Substitutions in a nanobody against V.NaeI

The target is the type II nicking enzyme V.NaeI (vsr) from Lentzea aerocolonigenes.

Target sequence: MSDKSSRAAARARAHASGTYPAPLNAGRSRNMQANRRSGTKPEAALRSALFKLGYRYRKDFLLRLGDGVKVKPDIVFTARKVAVFIDGCFWHVCPDHGRQPTTNEWYWSPKLRRNVERDRTVNQSLTNAGWRVLRVWEHEELQDAVAAVVDTLHHLEHGFDTSAED

Starting nanobody, numbered sequentially along the chain: DVQLVESGGGLVQAGGSLRLSCAASGFTFSDYAMYWGRQAPGKGREWVSDISGSGGSTYYASSVKGRFTISRDNAKNTLYLQMNNLKPEDTALYYCAKDVYYDSSGYEDYWGQGTQVTVSS

Predicted complex (target, then binder):
Amino acid sequence: MSDKSSRAAARARAHASGTYPAPLNAGRSRNMQANRRSGTKPEAALRSALFKLGYRYRKDFLLRLGDGVKVKPDIVFTARKVAVFIDGCFWHVCPDHGRQPTTNEWYWSPKLRRNVERDRTVNQSLTNAGWRVLRVWEHEELQDAVAAVVDTLHHLEHGFDTSAED
Amino acid sequence: DVQLVESGGGLVQAGGSLRLSCAASGFTFSDYAMYWGRQAPGKGREWVSDISGSGGSTYYASSVKGRFTISRDNAKNTLYLQMNNLKPEDTALYYCAKDVYYDSSGYEDYWGQGTQVTVSS
């Protein structure tokens, strides 16, 4: 409630000033609407699936890295130092669905560049601090995302058996 | 609440210089990239420059590269734009903005109200 309410208020203030642009394209809108219609965000679905398999993790856990970088991964395995992000295709410019906008390019082109650069900085900072980083696109199948997380956890723990899953 | 207050605008002769400041409050300044935008009378808005939270990465619109320098002082929560060799086409309302890193939720940026820069020929 609190973070989303604060952002809605900030959006209203930005809109009143006449400076905040509307959402950009049909592809972005369809992805968001599909997620809303299911009533399940990709991160919630992945969290639920991992929980049902017996995995325990932190969500909304702020990581403070030694180089001053702060990040809240979607799923955090603190003991194993695995950080999982579920990346929105539009916001993180995925290869299949990311498109440079043609409306309000003065705003969106630099914004999307900064998001991609932030992703790289976050990945590097986590890696330098000994974390394994896994990024999963929102368009990926849930079963594939679960398998990727489980494989990552097994590789870090033992590095010998990736075929057995809980 | 987030507040961004620009200052340092004014009237200047072509070829002159100005330094804009943006005082930030209500958030941990060093956590966020910041940027300058501008809007000339009767024209659309234009991105001018941005800077990473640490100050380590800077980018400029081609129209200002080599003449403008963005910087920040994270101890003073202040963003700067040093504008040199000003031209009449730089005349605009200049505003600073807090960039919000998006994930799956679609956060919006915060904007200041701006400071006017007028460059006479």

Every structure and outcome here comes from computation, so the verdicts reflect predicted interfaces and no measured affinity.

What does A33Y do in the binder's CDR1, where the alanine only grazes target R114?

Result: Affinity is expected to stay about the same, and the starting sequence remains the working design. The tyrosine lies against target R114 and R118 and hydrogen-bonds to E117, but the pose shifts and these contacts bring no clear benefit.

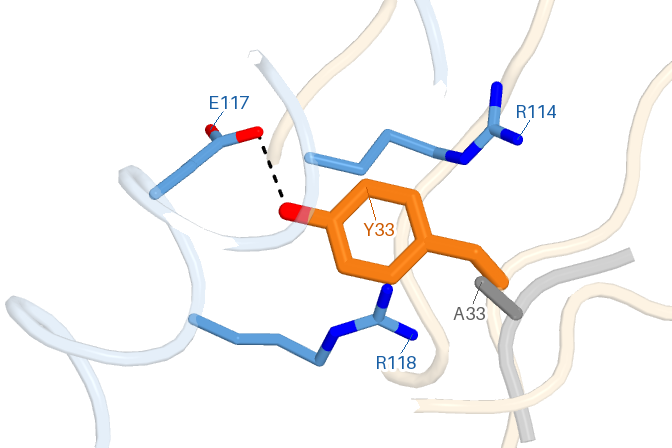
A33Y beside target R114, E117 and R118, with the old side chain gray, the new one orange and target residues blue. Throughout, dashed lines are the polar contacts of just the one model drawn; the text follows the consensus of the predictions, so the two can differ.

What about D31E+A33Y+Y102R? Binder D31 in CDR1 forms a salt bridge with target K70, while Y102 in CDR3 contacts target W91 and K111 and hydrogen-bonds to Y20.

Result: This variant is expected to enhance affinity and becomes the working design. E31 pairs with target R64 as well as K70, and Y33 repeats its contacts. R102 forms salt bridges with target D74 and D87 and hydrogen bonds with H92 and the I86 backbone. Those acids plausibly offset repulsion from nearby target R135, though no substitution can take sole credit.

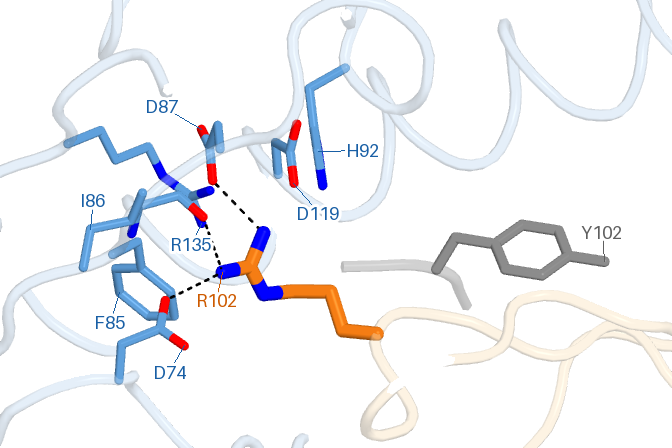
Y102R among target D74, F85, D87, H92 and R135.

How does E31D+R102W+E108Q fare? It replaces both of those salt-bridging residues, along with E108 in CDR3, which has no lasting target contact.

Result: It is expected to reduce affinity and is set aside. D31 pairs only with target K70, Q108 touches target T19, and W102 rests on target H92. Tryptophan cannot pair with acids, so lost salt bridges are a likely cost.

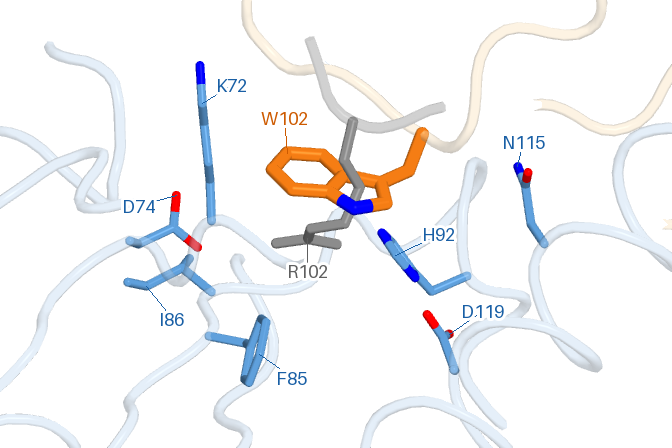
R102W near target D74, H92 and N115.

What happens with Y101F+R102Y? Binder Y101 in CDR3 lies against target N115 and R118 and hydrogen-bonds to D119, while R102 holds the two target acids.

Result: Reduced affinity is expected, so the working design stands. F101 keeps the packing but lacks the hydroxyl that bonds to target D119, and Y102 merely brushes target R36. Either loss could be responsible.

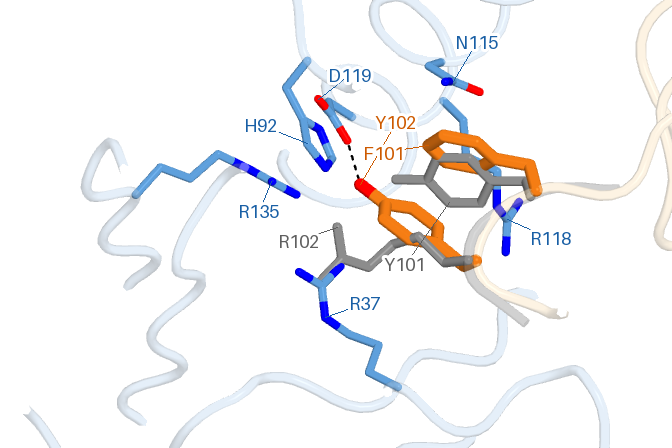
Y101F and R102Y near target N115, R118 and D119, with the old binder overlaid on the new pose.

And G53Y+R102Y? This gives up the same arginine contacts and replaces a CDR2 glycine that makes no consistent contact.

Result: The pair is expected to enhance affinity slightly and is carried forward. Y53 settles against target G68, V69 and R118, and Y102 against target W91. The added surface and shifted pose may compensate for the missing salt bridges.

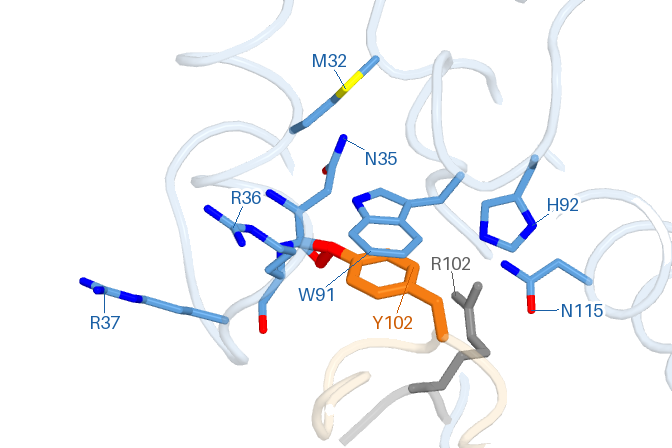
R102Y with target R36, W91, H92 and N115.

What comes of V100T+E108I in CDR3? V100 hydrogen-bonds to target K111 through its backbone, and E108 now skims target Y20.

Result: Expected affinity hardly moves, and neither substitution is kept. T100 preserves the backbone bond, and I108 packs against target Y20 and bonds to it through its backbone. Binder Y101 and Y102 lose some packing, which may cancel the gains.

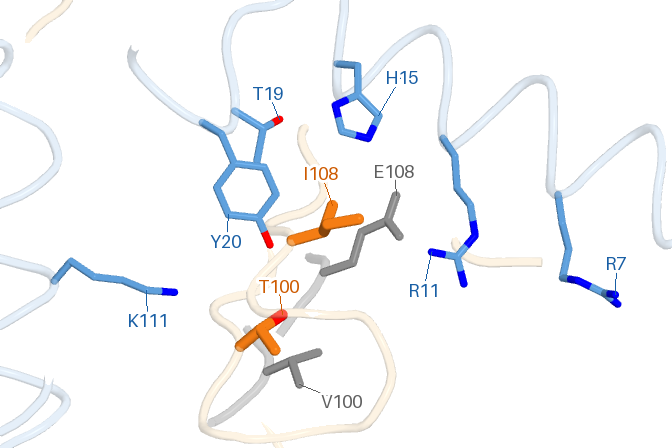
V100T and E108I with target R11, Y20 and K111.

What does V100T do alone, at that same contact with target K111?

Result: It is expected to leave affinity essentially unchanged, so valine stays. The bond survives, presumably because it uses the main chain and threonine is close to valine in shape.

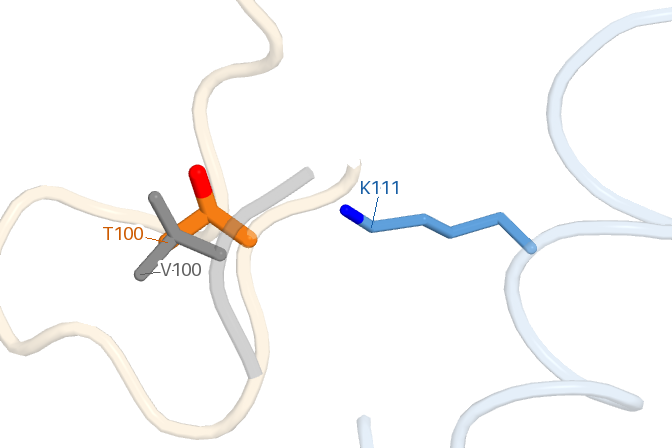
V100T beside target K111.

Where does A97V+Y102R lead? A97, at the base of CDR3, has no persistent target contact, and Y102 rests on target W91.

Result: A slight enhancement of affinity is expected, making this the working design. R102 recovers its salt bridges with target D74 and D87 and its packing against F85 and H92. That seems the likelier cause, since V97 gains no contact, but an indirect effect on the loop remains possible.

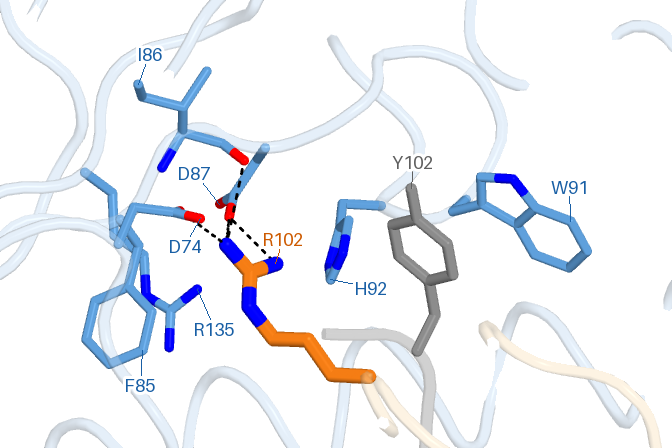
Y102R amid target D74, F85, D87, W91 and H92.

What would Y53G+Y101H+R102Y do? Y53 covers target G68, V69 and R118, Y101 contacts target H92, N115, R118 and D119, and R102 pairs with the two acids.

Result: The combination is expected to reduce affinity greatly and is dropped. G53 loses touch with the target, H101 engages only target R118, and Y102 meets target W91 and H92 without salt bridges. Stripping contacts from three sites together probably explains the size of the loss.

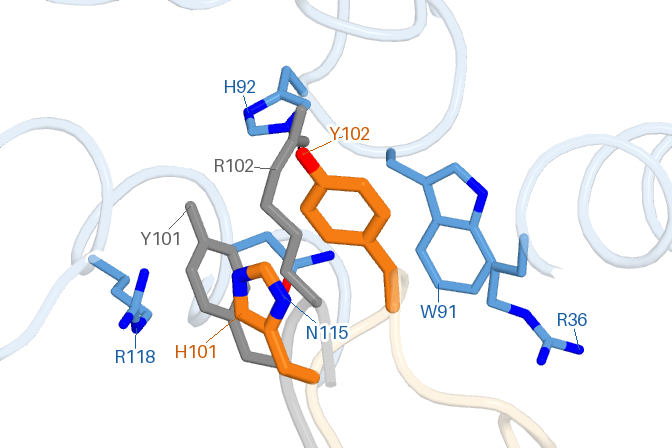
Y101H and R102Y near target W91, H92 and R118, with the old binder superimposed on the new pose.

What if Y53H alone puts a smaller ring against target G68, V69 and R118?

Result: Affinity is expected to hold steady, and tyrosine is retained. Histidine still reaches target G68 and R118, suggesting that the V69 contact is dispensable.

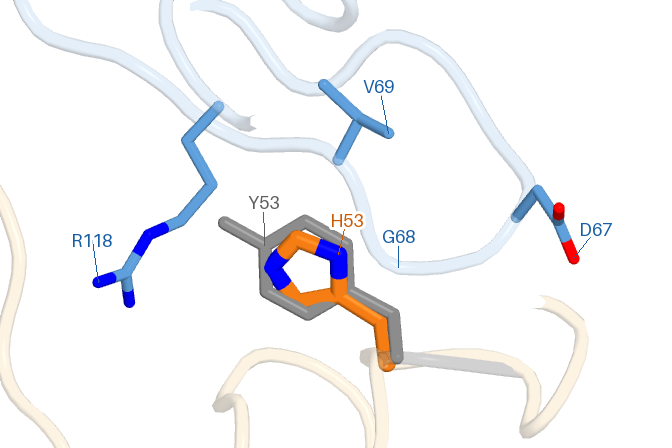
Y53H by target G68, V69 and R118, with the old binder placed on the new pose.

How about Y107E+E108I in CDR3? Binder Y107 lies against target W91, H92 and N115 and hydrogen-bonds to H92 and K111, while E108 has no regular partner.

Result: No appreciable change in affinity is expected, and the working design stays. E107 finds no stable contact and I108 just grazes target Q33. The tyrosine's contacts therefore seem less important than they look.

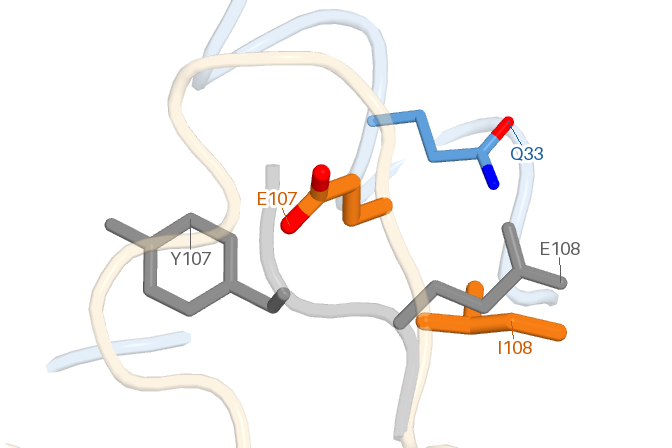
Y107E and E108I with target Q33, the old binder overlaid on the new pose.

What does R102H do by itself, given the arginine's contacts with target D74, F85, I86, D87 and H92?

Result: This substitution is expected to reduce affinity and is not adopted. H102 retains only the packing against target F85. Shorter and mostly neutral, histidine probably cannot replace the arginine's network in this setting.

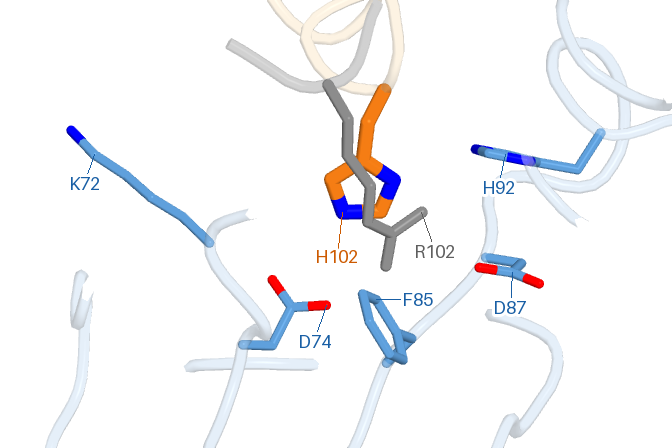
R102H near target D74, F85, D87 and H92, with the old binder laid over the new pose.

And R102H+E108I, which replaces that same arginine together with the unengaged E108?

Result: Here too the substitutions are expected to reduce affinity, and both are discarded. H102 touches target H92, and I108 meets target A10 and R11. This packing apparently does not repay the lost salt bridges.

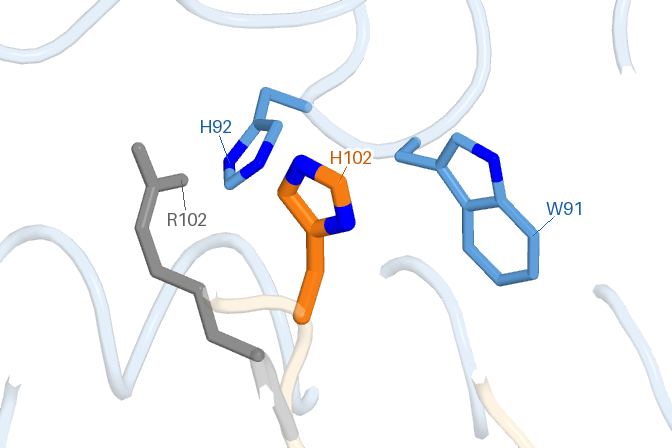
R102H beside target W91 and H92, with the old binder superimposed on the new pose.

What of R102H+Y107E, which replaces both the arginine at the target acids and the binder tyrosine at target W91, H92 and N115?

Result: Together they are expected to enhance affinity slightly, and both join the working design. In a shifted pose, H102 packs against and hydrogen-bonds to target W91, while its backbone bonds to target H92 and N115. E107 forms a salt bridge with target K70. Removing the tyrosine may let histidine take over its partners, which would explain why neither substitution helps in the earlier variants.

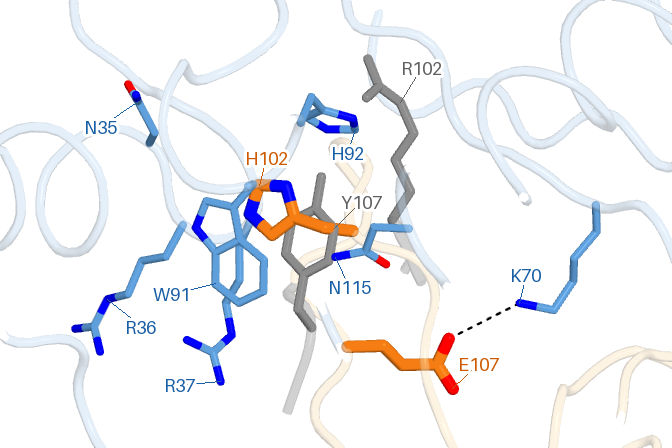
R102H and Y107E with target K70, W91, H92 and N115, the old binder placed on the new pose.

How does V100T+E108I+Y110V compare? V100 has its backbone bond to target K111, while E108 and Y110, also in CDR3, lack steady partners.

Result: Affinity is expected to be similar, so nothing is carried forward. T100 adds bonds to target K111 and R118, I108 meets target Y20, and V110 stays unengaged. Binder D99 and H102 each lose a backbone bond, perhaps balancing the gains.

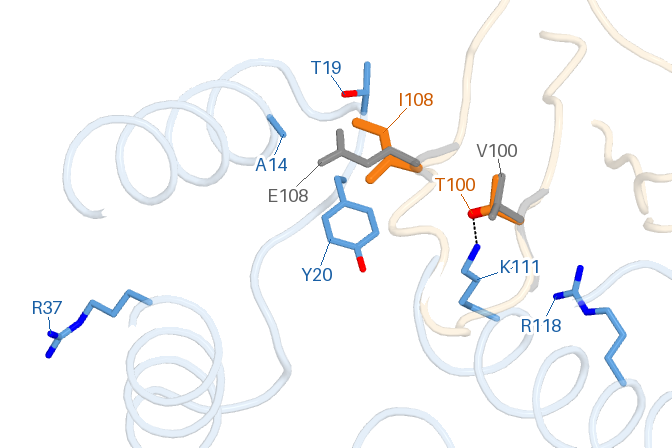
V100T and E108I near target Y20, K111 and R118.

What follows from Y101Q+E108W? E108 is unengaged, while Y101 now touches target V71, H92, N115, R118, D119 and V122 and hydrogen-bonds to D119 and R135.

Result: The variant is expected to reduce affinity and is left behind. Q101 reaches only target R118, and W108 lies on target Y20. Glutamine probably cannot fill the space that the aromatic ring occupies.

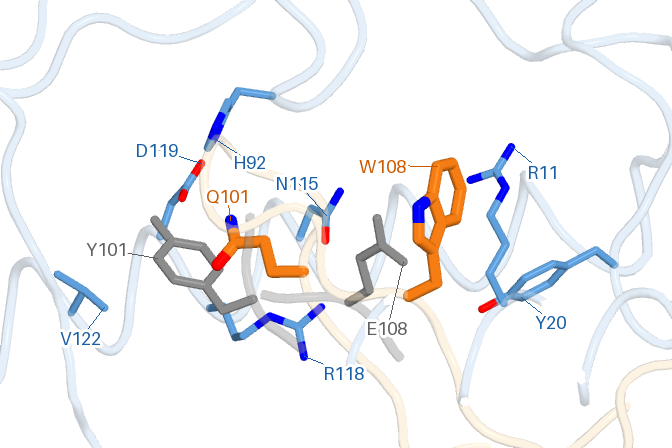
Y101Q and E108W with target Y20, R118, D119 and V122.

What happens when Y53Q replaces the ring lying on target G68, V69 and R118?

Result: Expected affinity is about level, and Y53 stays. Glutamine makes no lasting target contact, so the contacts do not explain the tie; the ring appears optional in this design.

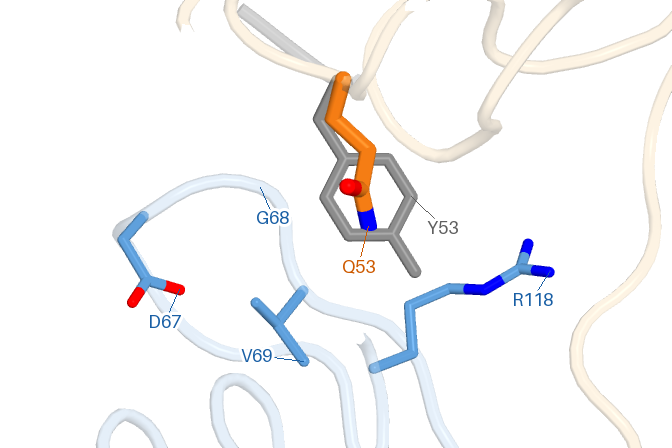
Y53Q near target D67, G68, V69 and R118.

What about V100E+E108L+Y110V, again changing the residue bonded to target K111 and the two unengaged positions?

Result: These substitutions are expected to reduce affinity and are not kept. E100 retains the backbone bond but forms no salt bridge, L108 contacts target A10, R11 and Y20, and V110 finds no partner. The pose shifts and binder Y101 loses target V71 and H92, a possible source of the decline.

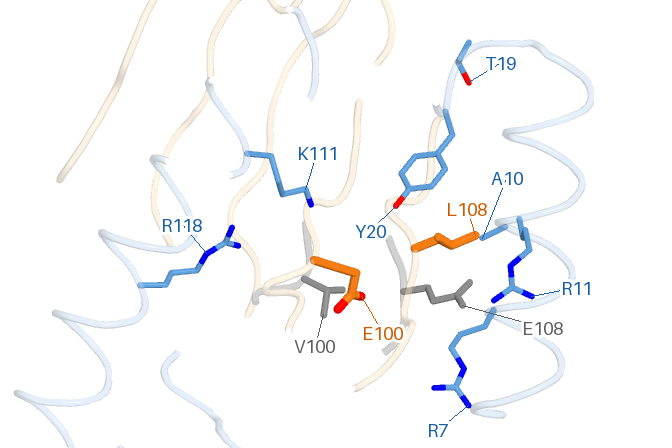
V100E and E108L with target A10, R11, Y20 and K111.

How does V100T+H102Y+E108F fare? V100 bonds to target K111, H102 engages target W91, H92 and N115, and E108 is free.

Result: A reduction in affinity is expected, leaving the working design in place. T100 adds bonds to target K111 and R118, and F108 meets target Y20, but Y102 only skims the histidine's partners. The larger ring may fit poorly here, and binder Y101 also loses packing.

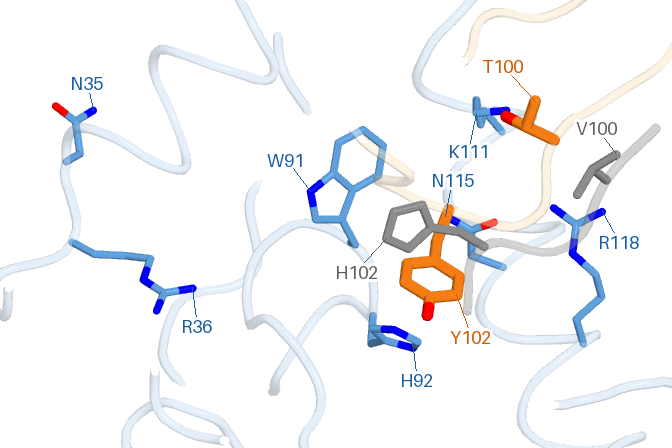
H102Y and V100T among target W91, H92, K111 and N115.

The best design overall carries D31E+A33Y+G53Y+A97V+Y102H+Y107E. Together these are expected to enhance affinity greatly over the start, and the interface is predicted with confidence.

Final sequence: DVQLVESGGGLVQAGGSLRLSCAASGFTFSEYYMYWGRQAPGKGREWVSDISYSGGSTYYASSVKGRFTISRDNAKNTLYLQMNNLKPEDTALYYCVKDVYHDSSGEEDYWGQGTQVTVSS

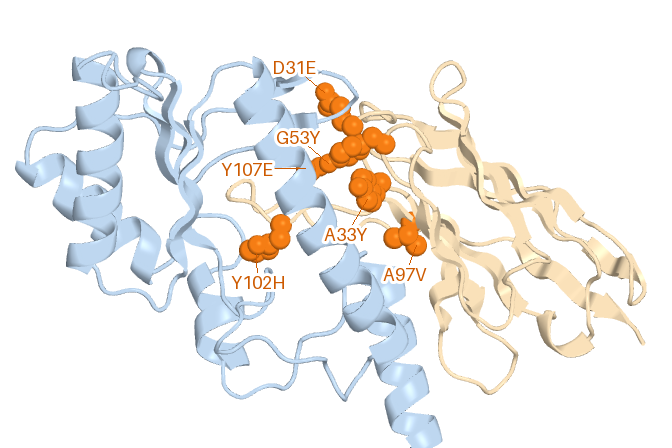
The whole final complex, with the target pale blue, the binder pale orange and side chains that differ from the start as orange spheres.

What, then, does this target want? The predictions favor acids and aromatic rings along its largely basic helical stretch from W106 to R118. Binder D50, D99 and D109 pair with the positive charges of target K111, R113, R114 and R118, while binder Y33, Y35, W47, Y59 and W111 supply packing. Of these binder positions only 33 is varied, so the case for the others rests on modelled contacts. Binder E31 and E107 extend the charge matching to target R64 and K70.

In CDR3, the predictions favor tyrosine at 101, with a ring for packing and a hydroxyl for target D119. Every variant replacing it does worse, though each carries other substitutions. Position 102 depends on its neighbors: arginine can reach target D74 and D87, while histidine is favored only alongside binder E107. Position 53 accepts tyrosine, histidine or glutamine, and position 100 accepts valine or threonine.

The predictions argue against giving up contacts at 101 and 102 together, and against pursuing hydrophobic contacts between position 108 and the target's N-terminal region, since no variant that adds them is expected to enhance affinity.